# Fitting a nanobody to the helical face of a sigma factor

The site on this *Paenibacillus* sigma factor posed a mixed chemical problem. Its helices displayed nonpolar side chains among polar and charged ones, so a binder had to bury hydrocarbon without stranding groups that need hydrogen bonds.

Target sequence: MITTNVSSFNPDTLNHIFNFILRGVNEEDREDVKQDSIVQILTAIHKGNIKKDISTFSHTVIKRSVVDYYT

Starting nanobody: EVQLAESGGGLVEPGGSLRLSCAASGRTDSIYLTGWGRQAPGKQRELVATIFSDGTIYYVDSVKGRFTISRDNAKNTVYLQMNSLKPEDTAVYYCNALGLSSRGDLFFSWGQGTQVTVSS

Predicted structure:
Amino acid sequence: MITTNVSSFNPDTLNHIFNFILRGVNEEDREDVKQDSIVQILTAIHKGNIKKDISTFSHTVIKRSVVDYYT
Amino acid sequence: EVQLAESGGGLVEPGGSLRLSCAASGRTDSIYLTGWGRQAPGKQRELVATIFSDGTIYYVDSVKGRFTISRDNAKNTVYLQMNSLKPEDTAVYYCNALGLSSRGDLFFSWGQGTQVTVSS
Repeated sequence: MITTNVSSFNPDTLNHIFNFILRGVNEEDREDVKQDSIVQILTAIHKGNIKKDISTFSHTVIKRSVVDYYT
Repeated sequence: EVQLAESGGGLVEPGGSLRLSCAASGRTDSIYLTGWGRQAPGKQRELVATIFSDGTIYYVDSVKGRFTISRDNAKNTVYLQMNSLKPEDTAVYYCNALGLSSRGDLFFSWGQGTQVTVSS
């Protein structure tokens, strides 16, 4: 079991991932996609549910959030 | 943007209690977590207690059972009740919050800090 806690969390990591993935998303939609993703990522961090590094996990969650937002 | 103002620090004897307060103002509807960190002389800042937007709570092991974090949403205020204080709890205590800026970037906001000194 891999445990990550909030004390080592760096929000700039997420900001960089958001900037990369969301560059093709309309500006007016970006904040809504971010809010759902941030809640999911922080929930996983404080519950210790991240099996890989936070960056890899966050990439997956954010990409899924974009897909889900437009389906 | 969110602004944080903490209060309640002071000098206290070992075994004593203090209650810290942190008032948040500005954009408070985009805060995902809030809490307290501390920095002792010569040490790195550490998170002490955190309350997430869903109400779940984290404590560092060294304060479990002695410190209690709570939130008053009507006042946008977070409290840290510190009981059974020890000399090793001496530090500057900082309120923090993780939220979105006006530009939509995720960032931690930190207060200016309040000194807590526990000494005989």

All structures and binding changes were computed from predicted interfaces, not measured. Numbering is sequential along each chain, without an antibody scheme.

The nanobody's CDR1 loop met the target helix running from E31 toward H46, CDR2 reached target V6 and H46, and CDR3 covered target F9, P11, L14 and I38. A script chose the substitutions, and each variant was compared with the current lead, replacing it only if ranked higher.

## Trial 1: R to D at position 27, G to E at position 104

Binder R27 had formed a salt bridge with target E31, and the G104 backbone a hydrogen bond with target K34. Given these substitutions, the model expected greatly diminished binding. No reliable pose emerged. Repulsion from target E31 or crowding at position 104 may have contributed.

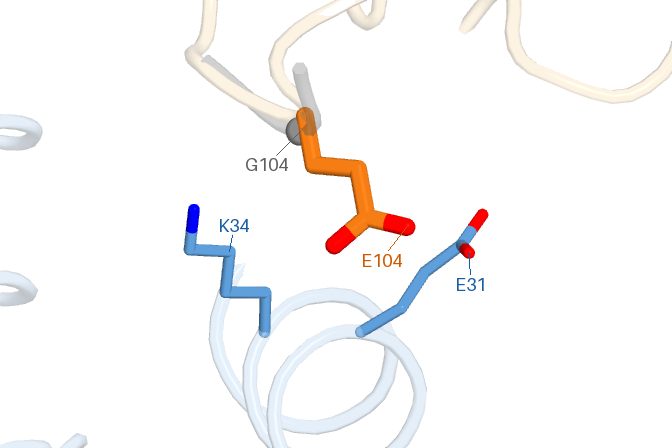
G to E at position 104 near target E31 and K34, with the old side chain gray, the new orange and target residues blue. Here and below, any dashes link polar atoms that lie close in one sampled model; the text goes by what most predictions agree on, which may be fewer bonds.

## Trial 2: G to Q at position 104, L to Y at position 106

Binder G104 had bonded to target K34, while L106 touched target F9, P11, L14 and I38. The modelled complex appeared far less stable than the current lead's. Its geometry was uncertain, but both replacements added bulk that may have been hard to accommodate.

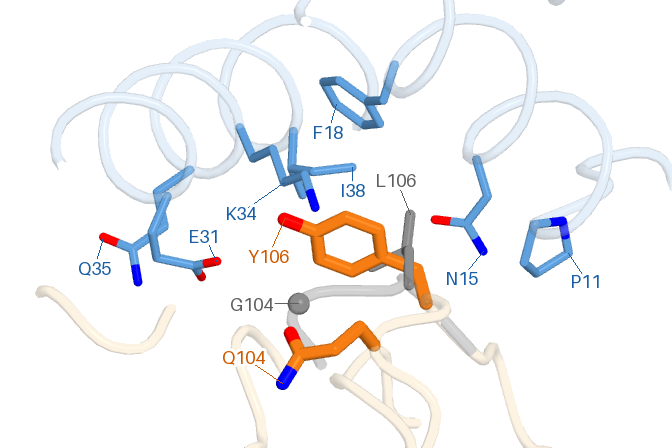
G to Q at position 104 and L to Y at position 106, with target P11, N15, K34 and I38.

## Trial 3: R to H at position 27, F to Q at position 52, F to D at position 108

Binder R27 had paired with target E31, F52 lay against target V6 and H46, and F108 against target P11. The variant was predicted to be a much poorer binder. It found no convincing placement, perhaps because polar groups replaced nonpolar contacts.

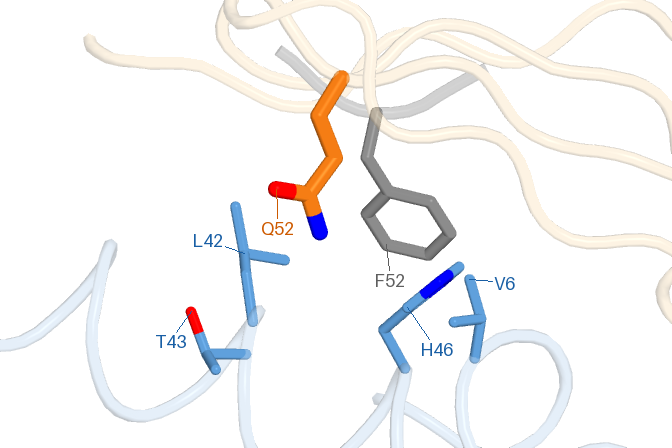
F to Q at position 52, with target V6, L42, T43 and H46.

## Trial 4: F to T at position 52, L to Y at position 100, D to K at position 105

Binder F52 had met target V6 and H46, L100 touched target E31, and D105 grazed target N15 and K34. The model judged the combination strongly detrimental. Without a dependable structure, the cause remained unresolved.

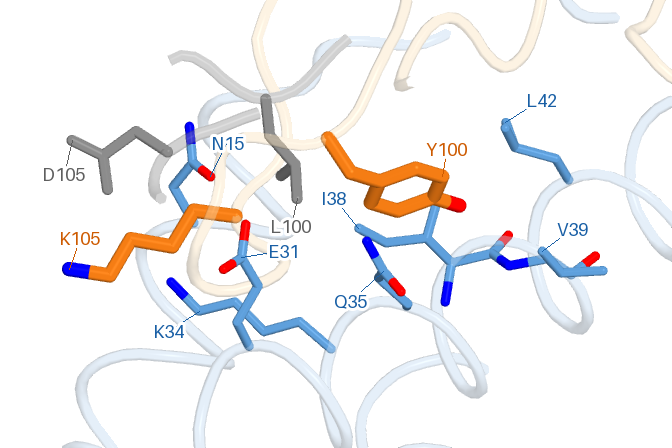
L to Y at position 100 and D to K at position 105, overlaid on the earlier pose beside target N15, E31 and K34.

## Trial 5: F to V at position 52

The ring of binder F52 had rested on target V6 and H46. The prediction classed valine as affinity-enhancing, and this variant became the current lead.

V52 contacted target L42 and H46. Binder L33 took over from Y32 against target L42, binder T50 gained a hydrogen bond to target H46, and binder D54 reached target V39. The smaller nonpolar side chain probably let its neighbours settle against the helix.

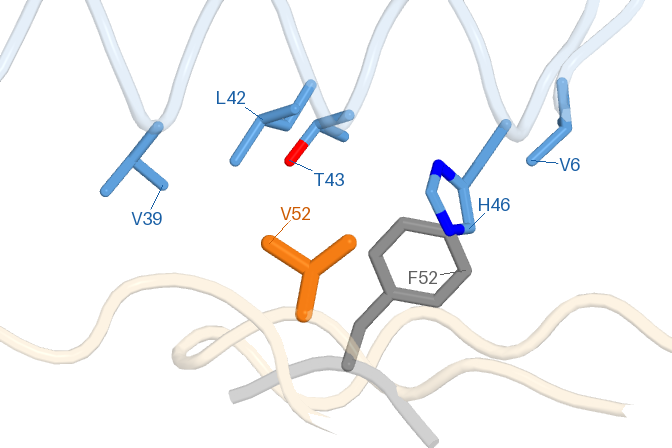
F to V at position 52, with target V6, L42 and H46.

## Trial 6: Y to T at position 32, Y to F at position 58, L to N at position 100

Binder Y32 had covered target Q35 and I38, Y58 target V6, and L100 target E31. With these substitutions, binding was expected to fall sharply. The pose was unreliable, though reduced nonpolar surface at positions 32 and 100 was a plausible cause.

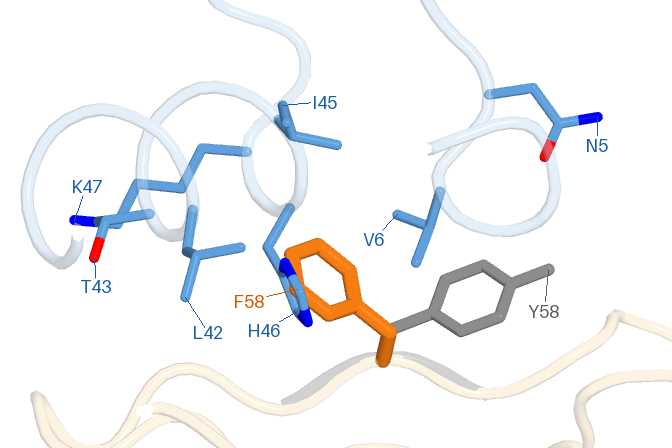
Y to F at position 58, overlaid on the earlier pose beside target V6 and H46.

## Trial 7: V to A at position 52, L to V at position 106

Binder V52 had touched target L42 and H46, and L106 target L14 and I38. The predicted complex appeared less stable than the current lead's.

A52 made no lasting contact, while V106 kept the backbone bond to target N15 and touched N15, F18 and I38. The nanobody shifted, gaining framework contacts with target N5 and V6 but losing others, including the salt bridge to target E31. The shorter side chains may have underfilled the interface.

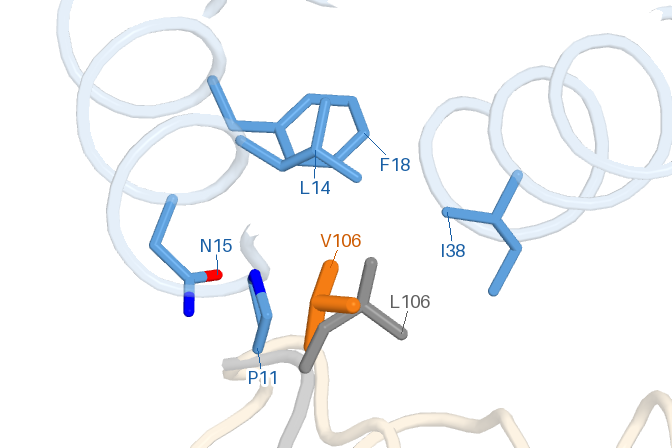
L to V at position 106, with target L14, N15, F18 and I38.

## Trial 8: Y to Q at position 32, D to E at position 105, L to H at position 106

Binder Y32 and L106 had both leaned on target I38, while D105 met target N15. A far poorer binder was predicted. The model could not place it securely, possibly because polar replacements suited the nonpolar patch badly.

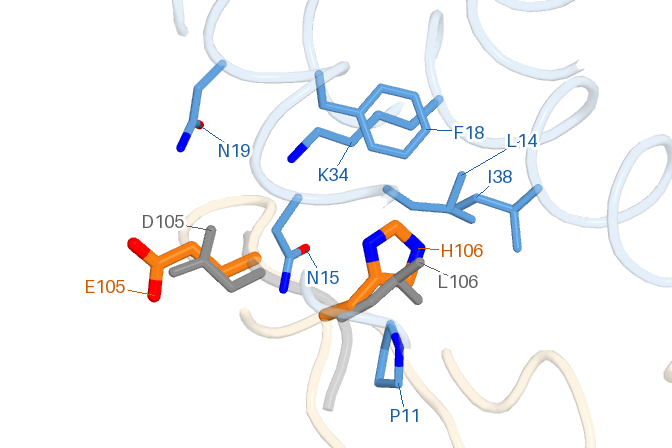
D to E at position 105 and L to H at position 106, overlaid on the earlier pose beside target L14, N15 and I38.

## Trial 9: T to V at position 56, G to R at position 104

Binder T56 had contacted target H46 and K47, and G104 had bonded to target K34. The computed verdict was severely detrimental. No trustworthy pose resulted, but arginine might have crowded the loop or repelled that nearby K34.

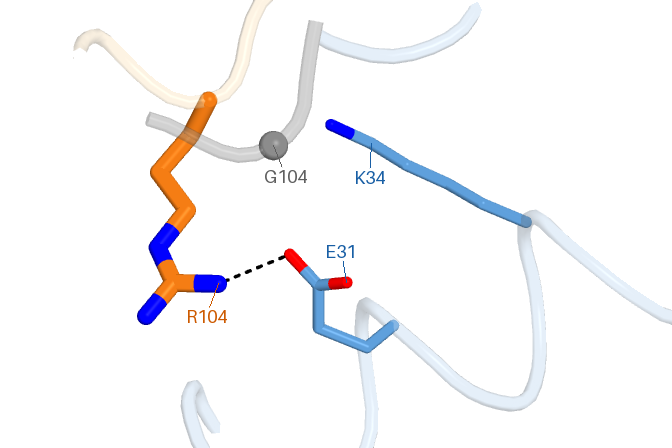
G to R at position 104, with target E31 and K34.

## Trial 10: D to N at position 54

Binder D54 had touched target V39 and T43, hydrogen-bonding to the latter. The substitution was predicted to be affinity-neutral and was not kept. N54 preserved that bond and the V39 contact, suggesting that the charge mattered little.

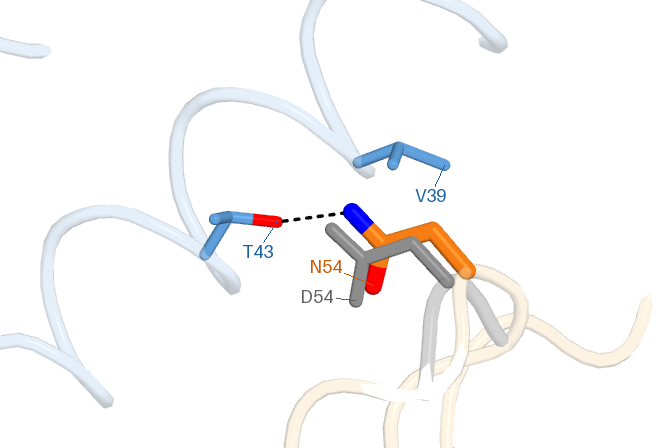
D to N at position 54, with target V39 and T43.

## Trial 11: D to L at position 54, L to W at position 100, G to K at position 104

Binder D54 had bonded to target T43 and G104 to target K34, while L100 touched target E31. Given these changes, the model expected much weaker binding. The arrangement was indeterminate, leaving both a lost polar side chain and added CDR3 bulk as possible causes.

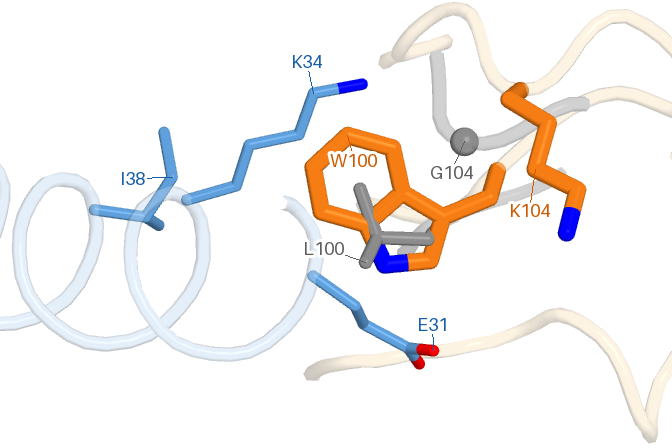
L to W at position 100 and G to K at position 104, with target E31, K34 and I38.

## Trial 12: Y to F at position 32, Y to W at position 58

Binder Y32 had rested on target Q35 and I38, and Y58 on target V6. Carrying both substitutions, the modelled complex appeared more stable, and the variant became the current lead.

F32 kept the same partners, while W58 spanned target V6 and H46. Binder D105 loosened from target N15. The broader indole ring plausibly helped, although the trial did not separate the two changes.

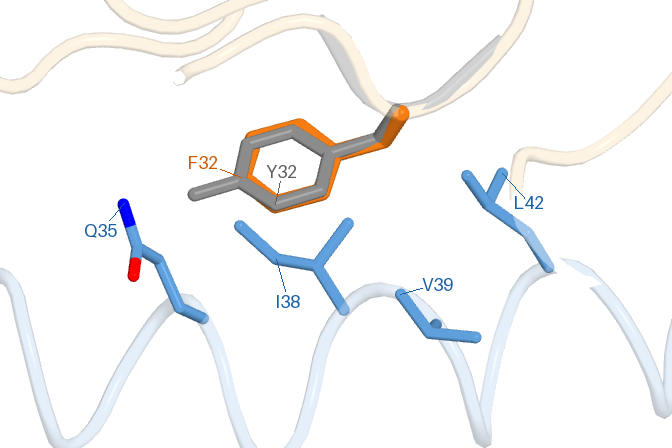
Y to F at position 32, with target Q35, I38, V39 and L42.

## Trial 13: W to K at position 58

Binder W58 had bridged target V6 and H46. The lysine variant was predicted to be a poorer binder than the current lead. K58 retained only the H46 contact, suggesting that a flexible, charged chain could not replace a ring against V6.

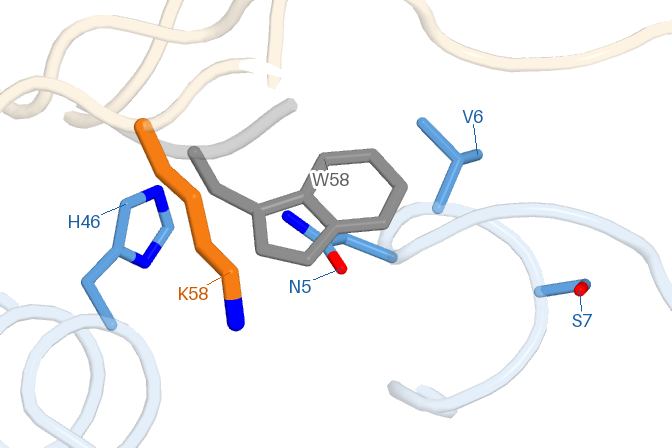
W to K at position 58, with target V6 and H46.

## Trial 14: L to T at position 100, F to Q at position 108

Binder L100 had met target E31, and F108 target F9 and P11. The model rated the pair detrimental. T100 only brushed target E31, Q108 had no consistent partner, and binder R27 lost its salt bridge. Reduced nonpolar packing was a likely explanation.

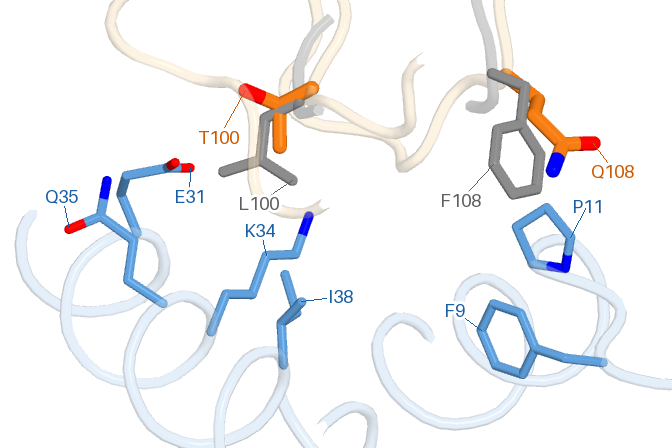
L to T at position 100 and F to Q at position 108, with target F9, P11 and E31.

## Trial 15: T to N at position 50, S to R at position 53, D to Y at position 105

Binder T50 had hydrogen-bonded to target H46, while S53 and D105 scarcely reached target V39 and N15, respectively. The prediction classed this variant as affinity-enhancing, making it the current lead.

N50 both bonded to and pressed against target H46, R53 bonded to target Q35 and covered V39, and Y105 lay against target N15. Binder F32, L33 and L100 also gained contacts. Wider coverage apparently outweighed losing binder R27's salt bridge and T56's contact with target H46, though no substitution could be credited alone.

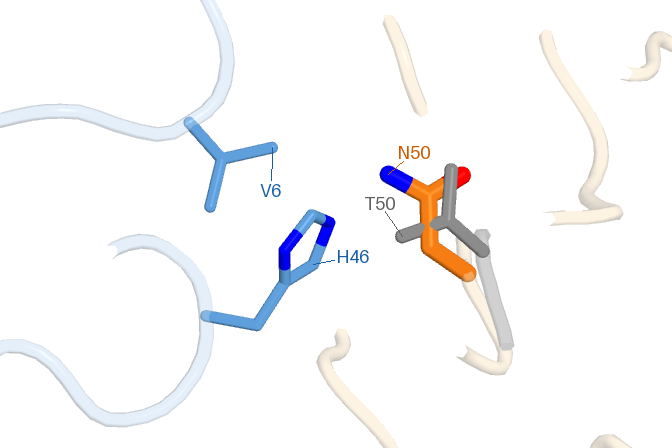
T to N at position 50, with target V6 and H46.

## Trial 16: F to Y at position 32

Binder F32 had touched target Q35, I38 and V39. Given tyrosine, the model expected essentially unaltered binding, so F32 stayed. Y32 kept those partners, suggesting that the ring mattered more than the hydroxyl. Binder T56 gained target T43, while R53 lost its bond to target Q35 and L106 its contact with target P11.

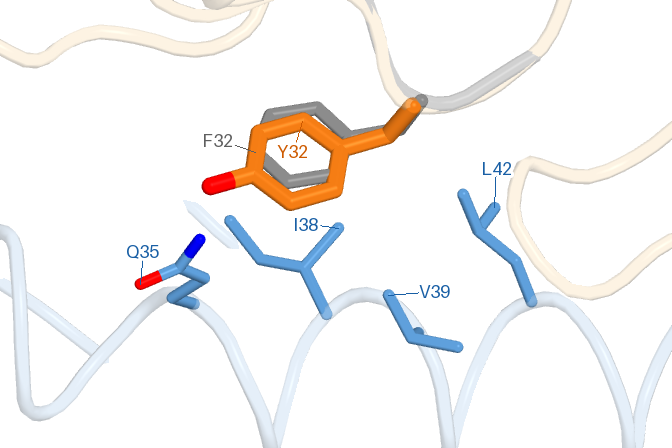
F to Y at position 32, with target Q35, I38 and V39.

## What this target wants from a binder

The best design came from trial 15 and carried F32, N50, V52, R53, W58 and Y105. It was predicted to bind far better than the starting nanobody, with a confidently modelled interface.

Final sequence: EVQLAESGGGLVEPGGSLRLSCAASGRTDSIFLTGWGRQAPGKQRELVANIVRDGTIWYVDSVKGRFTISRDNAKNTVYLQMNSLKPEDTAVYYCNALGLSSRGYLFFSWGQGTQVTVSS

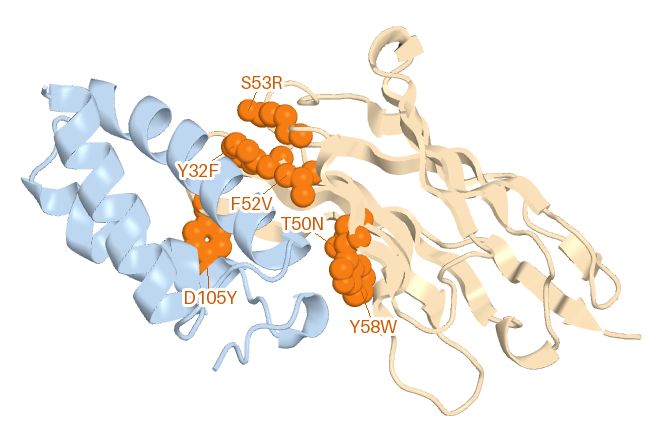
The final complex, with the target pale blue, the binder pale orange and side chains differing from the start as orange spheres.

The predictions favor a compact valine at binder position 52 against target L42 and H46, tryptophan at 58 across target V6 and H46, and phenylalanine or tyrosine at 32 over target Q35, I38 and V39. Nonpolar binder residues L98, L100, L106 and F108 cover the region around target F9, P11, L14 and I38. Hydrogen-bonding side chains at 50, 53 and 54 meet target H46, Q35 and T43, respectively, and tyrosine at 105 rests on target N15.

The predictions disfavor lysine at 58 and variants that shrink the CDR3 nonpolar residues or make them polar. They also favor keeping binder G104, whose backbone bonds to target K34. Every variant replacing it fared far worse, although these CDR3 cautions rest only on combined substitutions.